The target is a DUF1428 domain-containing protein from Alphaproteobacteria.

Target sequence: MSYVNDSVTPVPSDARDAYVASAKQAWALLAEYGALEISENWGDKVPSGQHTDFLRAVDLRDDETIVFSWVRWPDRDTAERCEAAMQNDHRFGALPMPFDGTRMIYGGFTNLFTARADDTPPR

Starting nanobody (both chains numbered sequentially): QVQLQESGGGLVQAGGSLRLSCKASGIVLGMNTVTWYRQAPGKERELVALIKTNGDTETVDSVKGRFTISRDNVQNTVYLEMNNLKPEDTAVYYCNALFFITRTEYWGQGTQVTVSS

The predicted pose of the binder on its target:
């Protein structure tokens, strides 16, 4: 079963380019550990909710933007090996982190279903 | 195995300076929020200063302007520069690392700072 790490990150609105540059550097390491995909998504229309929302989930400040992210792995074991290695691989510690990591939320998810609109290549 | 080792404590006269070091092995401090705590005899452990993964720092009001926290990713070490020390700064100083992904915590054994009047 494929496996996904999802995160929601409060990033200073003026740090978009720095965030993307950091994510590209992180991707090189994640891919080395076996990651299949990364997606980094800059908040555009992220509404407030009645009971909760993305904004409250990370205590978003007025000068920050929501970033919604995922990393896809072939399986849980591969994702967990990378997570354990992050603690002691100095290359992760050298990455610029242009956001407050203490307010980021993060988790691991077992993929239940994936579909692509066009899985059949043209002839 | 993970180890946080504090050093640089000792006896210093009021108005003096010390530099504490927290050197890590088995974890990468740049992936952690690193916090210095202190505990004086008969008191609860209190936060003194922290450095986040993005390099932002916070210090409590009682040491603001006197203490500075910094990180050296090459040496895998976090420092606490303590200036204009006062007798009320006397405590055991502890290094804490919190991995921002899993929230796993690590603690050092502490280093004694004693400020004589």
């Amino acid at each position: 079963m494929s496996y996904v790490n999802d995160s929601v990150t409060p990033v200073p609105s003026d740090a978009r380019d720095a965030y993307v540059a950091s994510a590209k550097q992180a991707w090189a390491l994640l891919a080395e550990y076996g990651a299949l995909e990364i997606s980094e998504n800059w908040g555009d229309k992220v509404p407030s909710g009645q009971h909760t929302d993305f904004l409250r989930a990370v205590d978003l400040r007025d000068d920050e933007t929501i970033v919604f992210s995922w990393v896809r792995w072939p399986d849980r074991d591969t994702a967990e090996r990378c997570e354990a290695a992050m603690q002691n691989d100095h290359r992760f510690g050298a990455l610029p982190m242009p956001f407050d990591g203490t307010r980021m939320i993060y988790g691991g998810f077992t993929n239940l279903f994936t579909a692509r609109a066009d899985d059949t290549p043209p002839r | 195995q993970v180890q946080l080792q504090e050093s640089g404590g000792g006896l210093v006269q009021a108005g003096g300076s010390l530099r504490l070091s927290c050197k890590a092995s088995g974890i990468v401090l740049g992936m952690n929020t690193v916090t210095w705590y202190r505990q004086a005899p008969g008191k609860e452990r209190e936060l003194v200063a922290l450095i986040k993964t993005n390099g932002d720092t916070e210090t409590v009001d009682s040491v603001k302007g006197r203490f500075t926290i910094s990180r050296d990713n090459v040496q895998n070490t976090v420092y606490l520069e303590m200036n204009n020390l006062k007798p009320e700064d006397t405590a055991v100083y502890y290094c804490n690392a919190l991995f921002f992904i899993t929230r796993t915590e690590y603690w050092g054994q502490g280093t004694q700072v004693t400020v004589s009047s």

The structures and binding effects described here may be plausible, but all are predictions rather than measurements.

## Round 1

With M31F, T33D and T102R together, the modelled interface deteriorates relative to the template, the best design so far and here the starting nanobody. Originally, CDR1's Met31 lies against target Phe92, Gly93 and Met97, Thr33 meets target Thr102, and CDR3's Thr102 meets target Glu83. The variant has no reliable pose, so no single mutation can be blamed, and all are dropped.

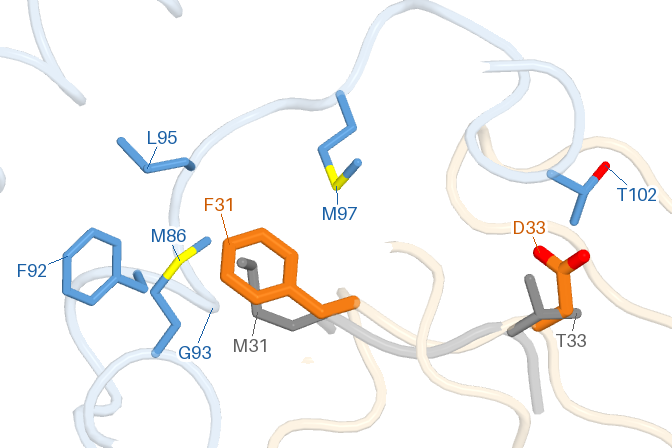
M31F and T33D near target Phe92, Gly93, Met97 and Thr102, with old side chains gray, new ones orange and target residues blue. These views use one predicted model apiece and draw its polar contacts as dashes; the text follows the consensus of the predictions, so the two can differ.

## Round 2

F99L in CDR3 makes the modelled interface deteriorate sharply. The template's Phe99 rests on Met86 and Gln87 in a target helix, whereas the leucine variant cannot be placed with confidence. Hydrophobicity alone seems insufficient, and the ring's broad, flat face may matter.

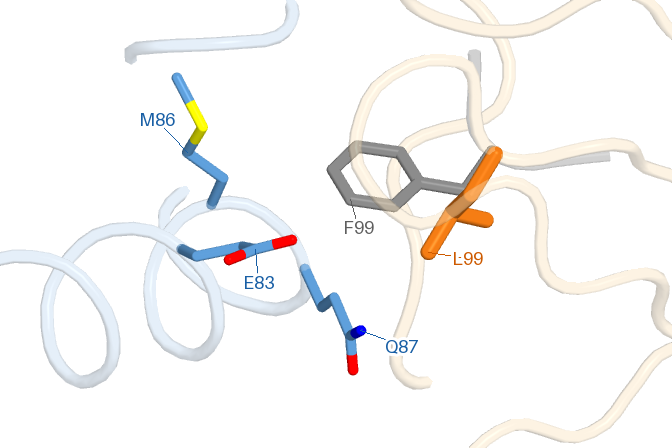
F99L beside target Glu83, Met86 and Gln87.

## Round 3

I27R in CDR1 brings a large deterioration in the modelled interface. Ile27 leans on target Gln87, and arginine leaves the binding mode uncertain. A long, charged side chain may be a poor substitute for that compact nonpolar contact.

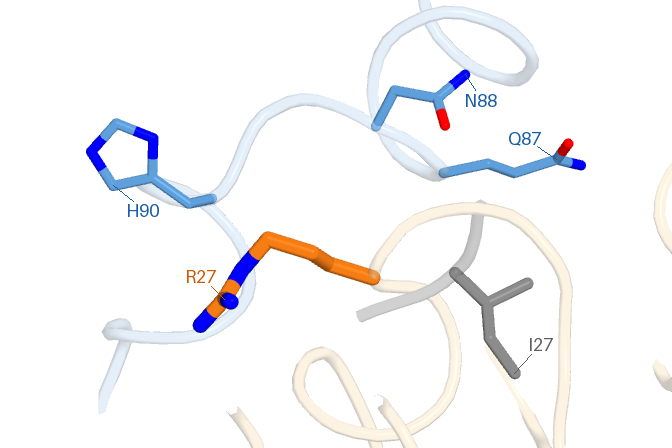
I27R with target Gln87, Asn88 and His90.

## Round 4

After V28I in CDR1, the modelled interface is essentially unchanged, and the template keeps valine. Both residues form a backbone-to-backbone hydrogen bond with target Gln87 and contact Gln87, Asn88, His90 and Gly93. The extra carbon appears to add little, while binder Met31 loses touch with target Met97.

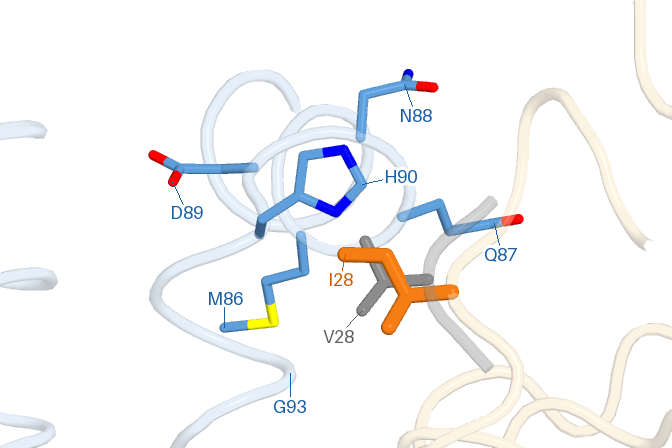
V28I among target Gln87, Asn88, His90 and Gly93.

## Round 5

The mutation is F99S, and the modelled interface deteriorates. No dependable pose emerges, plausibly because serine is too small to cover target Met86 and Gln87 as the ring does. The contacts do not explain why it costs less than leucine.

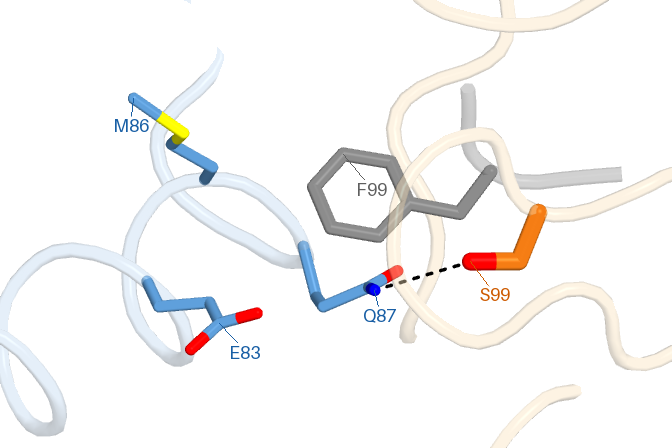
F99S near target Glu83, Met86 and Gln87.

## Round 6

T53R in CDR2 causes the modelled interface to deteriorate. Thr53 sits against Met97 in a target loop, but the arginine variant has no clear placement. This greasy spot may accommodate a short side chain more readily than a bulky charge.

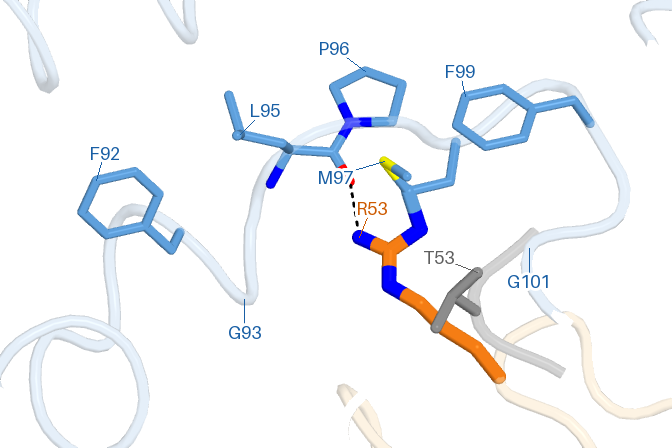
T53R with target Phe92, Met97 and Phe99.

## Round 7

With F100P in CDR3, the modelled interface deteriorates severely. Binder Phe100 spans target Met97, Gly101 and Met104, and methionines make good partners for an aromatic ring. Proline removes the ring and constrains the backbone, either of which could explain why the pose becomes unreliable.

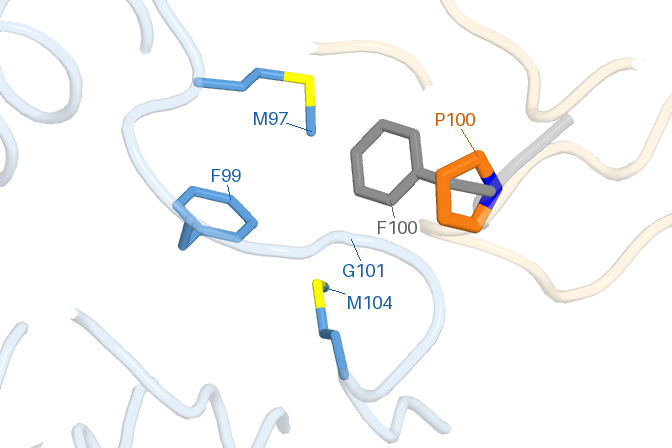
F100P facing target Met97, Gly101 and Met104.

## Round 8

Combining F100P, R103L and Y106W in CDR3 again makes the modelled interface deteriorate greatly. Besides the Phe100 contacts, the template has hydrogen bonds from its Arg103 to the target's Met104 backbone and from its Tyr106 to target Gln87. The variant's position is unresolved. Since F100P alone is very damaging, little can be learned about the other mutations.

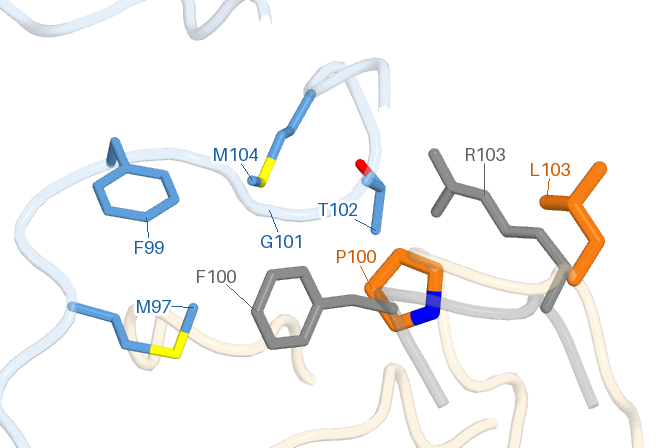
F100P and R103L near target Met97, Gly101, Thr102 and Met104.

## Round 9

T53R, F99L and F100Y together produce a steep deterioration in the modelled interface. They alter the residues resting on target Met86, Gln87, Met97 and Met104, and no trustworthy pose results. T53R and F99L are each harmful alone, so tyrosine at binder position 100 remains an open question.

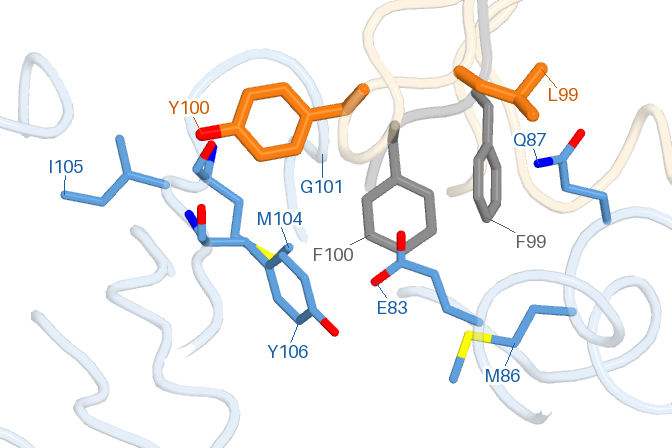
F100Y and F99L, with the variant laid onto the template's pose, near target Met86, Gln87, Gly101 and Met104.

## Round 10

With G30A in CDR1, the modelled interface improves, and this variant becomes the template. Gly30 has no lasting target contact, while alanine's methyl group reaches target Gly93. Lacking a side chain, that helical glycine probably allows a close approach, and alanine may also steady the binder's loop.

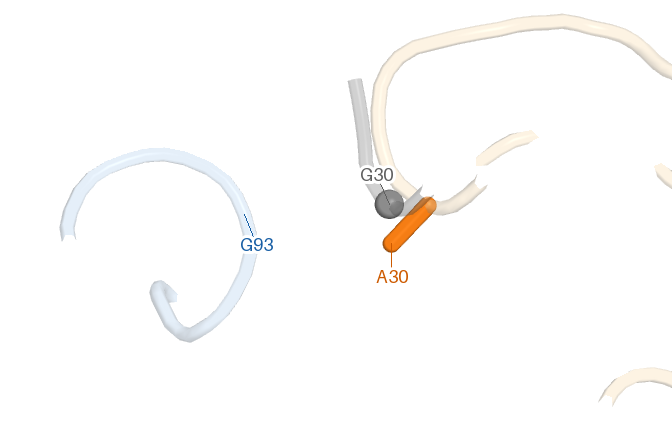
G30A next to target Gly93.

## Round 11

N54D in CDR2 leads the modelled interface to deteriorate. Asn54 rests against target Phe99, whereas aspartate only grazes Met97, Phe99 and Asp100, and binder Met31 loses the contact with target Met86 that it has in this template. Repulsion from Asp100 could contribute, at least in this background.

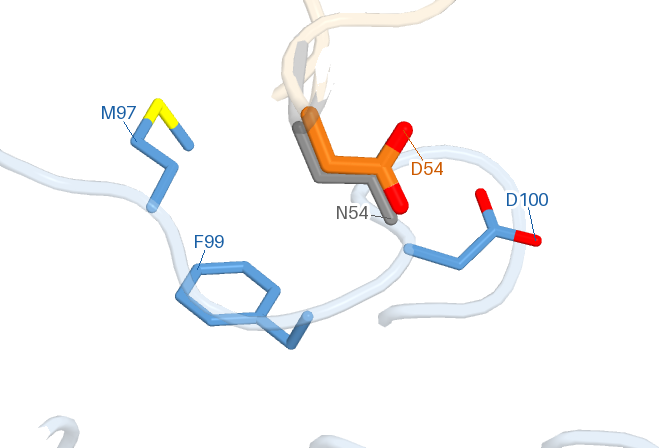
N54D beside target Met97, Phe99 and Asp100.

## Round 12

M31V makes the modelled interface deteriorate markedly. Binder Met31 now lies across target Met86, Phe92 and Gly93, and with valine the pose is in doubt. A short, branched side chain probably cannot match methionine's reach into this nonpolar patch.

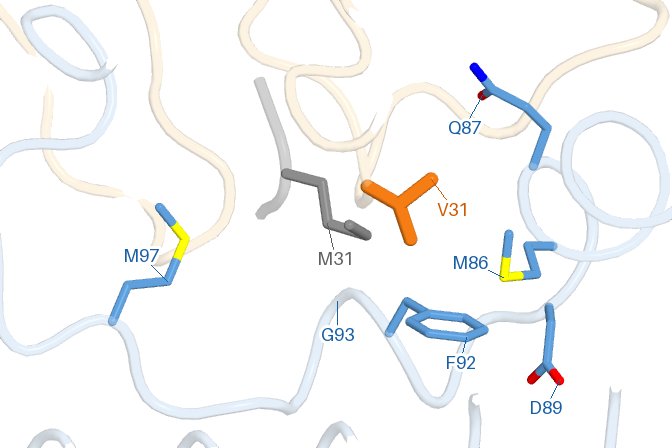
M31V among target Met86, Phe92, Gly93 and Met97.

## Round 13

Under D56R, a charge reversal in CDR2, the modelled interface deteriorates. Neither residue holds a target contact. Elsewhere, binder Arg103 gains a hydrogen bond to the target's Thr102 backbone and binder Met31 parts from target Met86. The effect seems indirect, with no clear cause in the contacts.

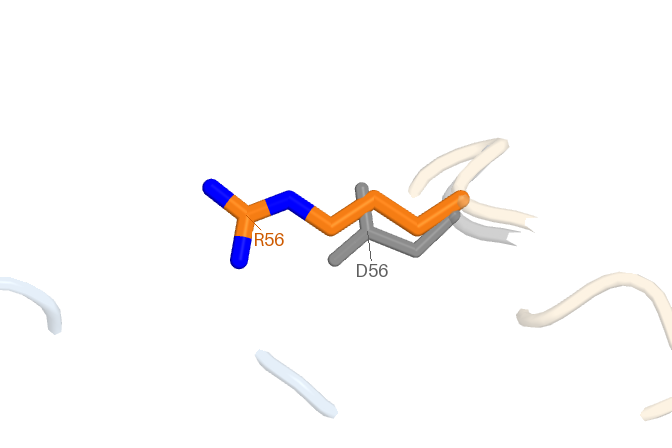
D56R, with no target residue close enough to be drawn.

## Round 14

M31Y results in a major deterioration of the modelled interface. Methionine's fit against target Met86, Phe92 and Gly93 gives way to an uncertain pose. Taken with valine, the rigid, bulky tyrosine suggests that this site depends on shape and flexibility as well as size.

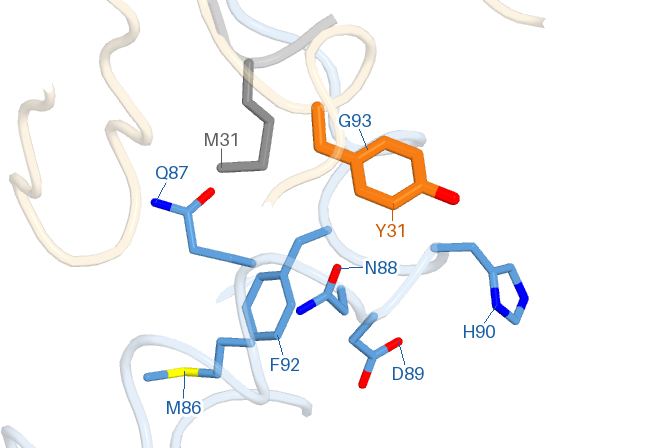
M31Y near target Met86, Gln87, Phe92 and Gly93.

## Round 15

When N54D and D56R are joined by L98E in CDR3, the modelled interface improves, and all three enter the template. Asp54 keeps asparagine's contact with target Phe99, while binder positions 56 and 98 have no steady contact before or after. The gains are in CDR1, where Ile27 and Met31 both meet target Gln87 and Ile27 forms a backbone hydrogen bond to target Asn88.

N54D and D56R are each unfavorable alone, but L98E is not tested separately, so the credit belongs to the combination. The new charges may adjust how the loops sit.

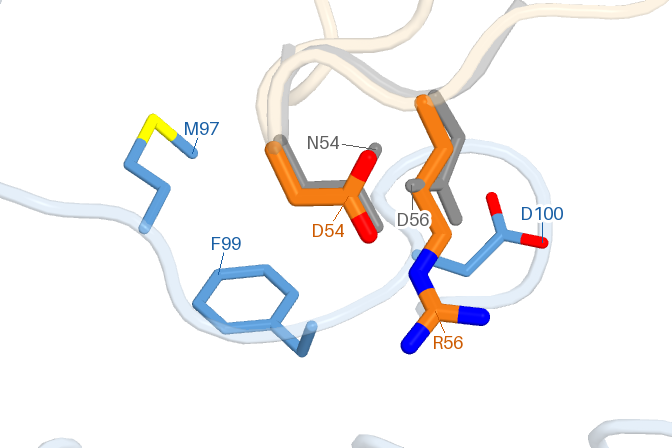
N54D and D56R, with target Met97, Phe99 and Asp100.

## Round 16

With M31N, the modelled interface deteriorates substantially. Asparagine trades methionine's packing on target Met86, Gln87, Phe92 and Gly93 for hydrogen bonds to the backbone of Met86, Gln87, Asp89 and Gly93. Binder Thr102 gains contact with target Tyr106, but the Ile27 bond to target Asn88 disappears, as does the packing of Thr33 on target Thr102 and Lys52 on target Asp100. The new hydrogen bonds apparently cannot repay the lost packing and the cost of burying a polar group.

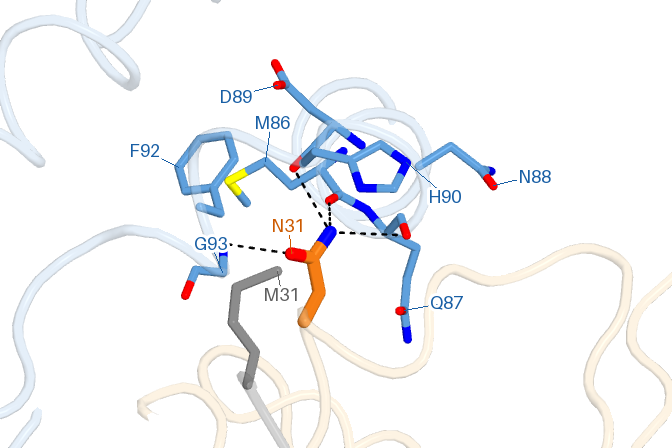
M31N with target Met86, Gln87, Asp89, Phe92 and Gly93.

## Round 17

I101L in CDR3 improves the modelled interface and is carried into the template. Isoleucine touches only Tyr106 on a target strand, while leucine also reaches target Met86 and Met104. Moving the branch point outward seems to fill this hydrophobic site better, although binder Ile27 loses its packing on target Gln87.

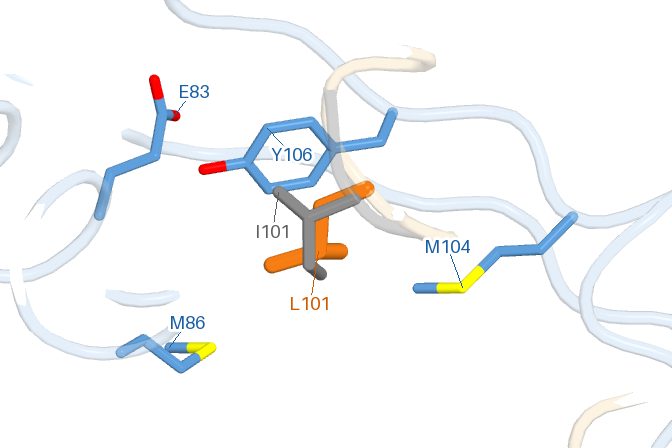
I101L among target Met86, Met104 and Tyr106.

## Round 18

After R103F in CDR3, the modelled interface deteriorates heavily. Binder Arg103 hydrogen-bonds to the backbone of target Gly101, Thr102 and Met104 and lies against Thr102. Phenylalanine's side chain cannot donate such bonds, which likely explains why no convincing pose remains.

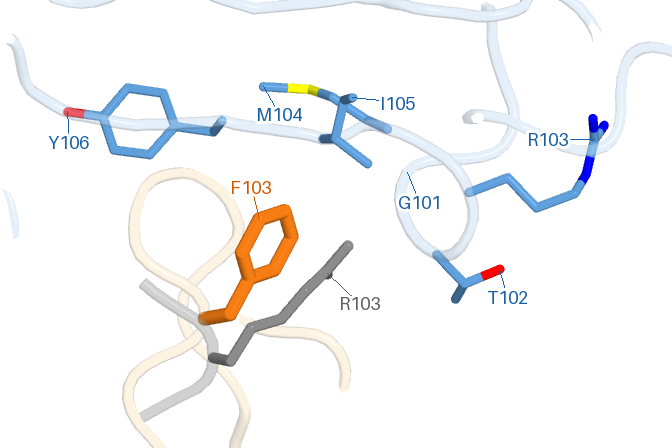
R103F beside target Gly101, Thr102 and Met104.

## Round 19

F99R makes the modelled interface deteriorate drastically. The binder's ring on target Met86 and Gln87 is gone, and the placement is unreliable despite the acidic target Glu83 nearby. Leucine, serine and arginine all falling short points to a preference for aromatic packing.

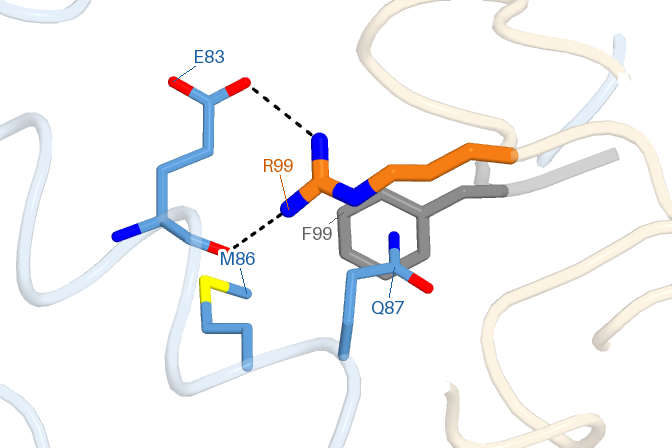
F99R near target Glu83, Met86 and Gln87.

## What the predictions favor

The best design is the round 17 template, carrying G30A, N54D, D56R, L98E and I101L. Its modelled interface is confidently placed and greatly improved over the start.

Final sequence: QVQLQESGGGLVQAGGSLRLSCKASGIVLAMNTVTWYRQAPGKERELVALIKTDGRTETVDSVKGRFTISRDNVQNTVYLEMNNLKPEDTAVYYCNAEFFLTRTEYWGQGTQVTVSS

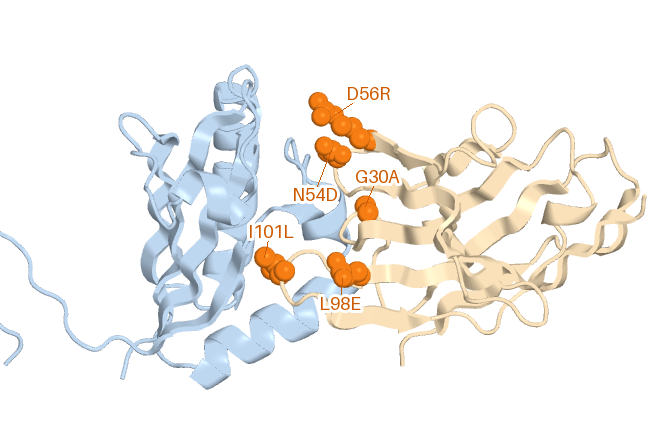
The final complex, with the target pale blue, the binder pale orange and side chains that differ from the start as orange spheres.

The predictions favor close nonpolar packing around target Met86, Phe92, Gly93, Met97 and Met104. On the binder, that means flexible methionine at 31, phenylalanine at 99 and 100, and leucine at 101, which also meets target Tyr106. Alanine is preferred to glycine at 30, although its Gly93 contact is not evident in the final model. Isoleucine at 27 and threonine at 53 fare better than arginine, and position 28 accepts valine or isoleucine.

Polar contacts complete the modelled interface. Binder Arg103 donates hydrogen bonds to the target backbone around Thr102, the backbone at binder 27 and 28 bonds to target Asn88 and Gln87, and binder Tyr106 also bonds to Gln87. Binder Lys52 forms a salt bridge with target Asp100, though it sits near the like charge of target Arg61 and is never varied.

The predictions argue against short, polar or aromatic replacements for binder Met31, against removing the rings at 99 and 100, and against phenylalanine at 103. They favor keeping binder Asp54, Arg56 and Glu98 as a set, since the first two are each a setback when introduced alone.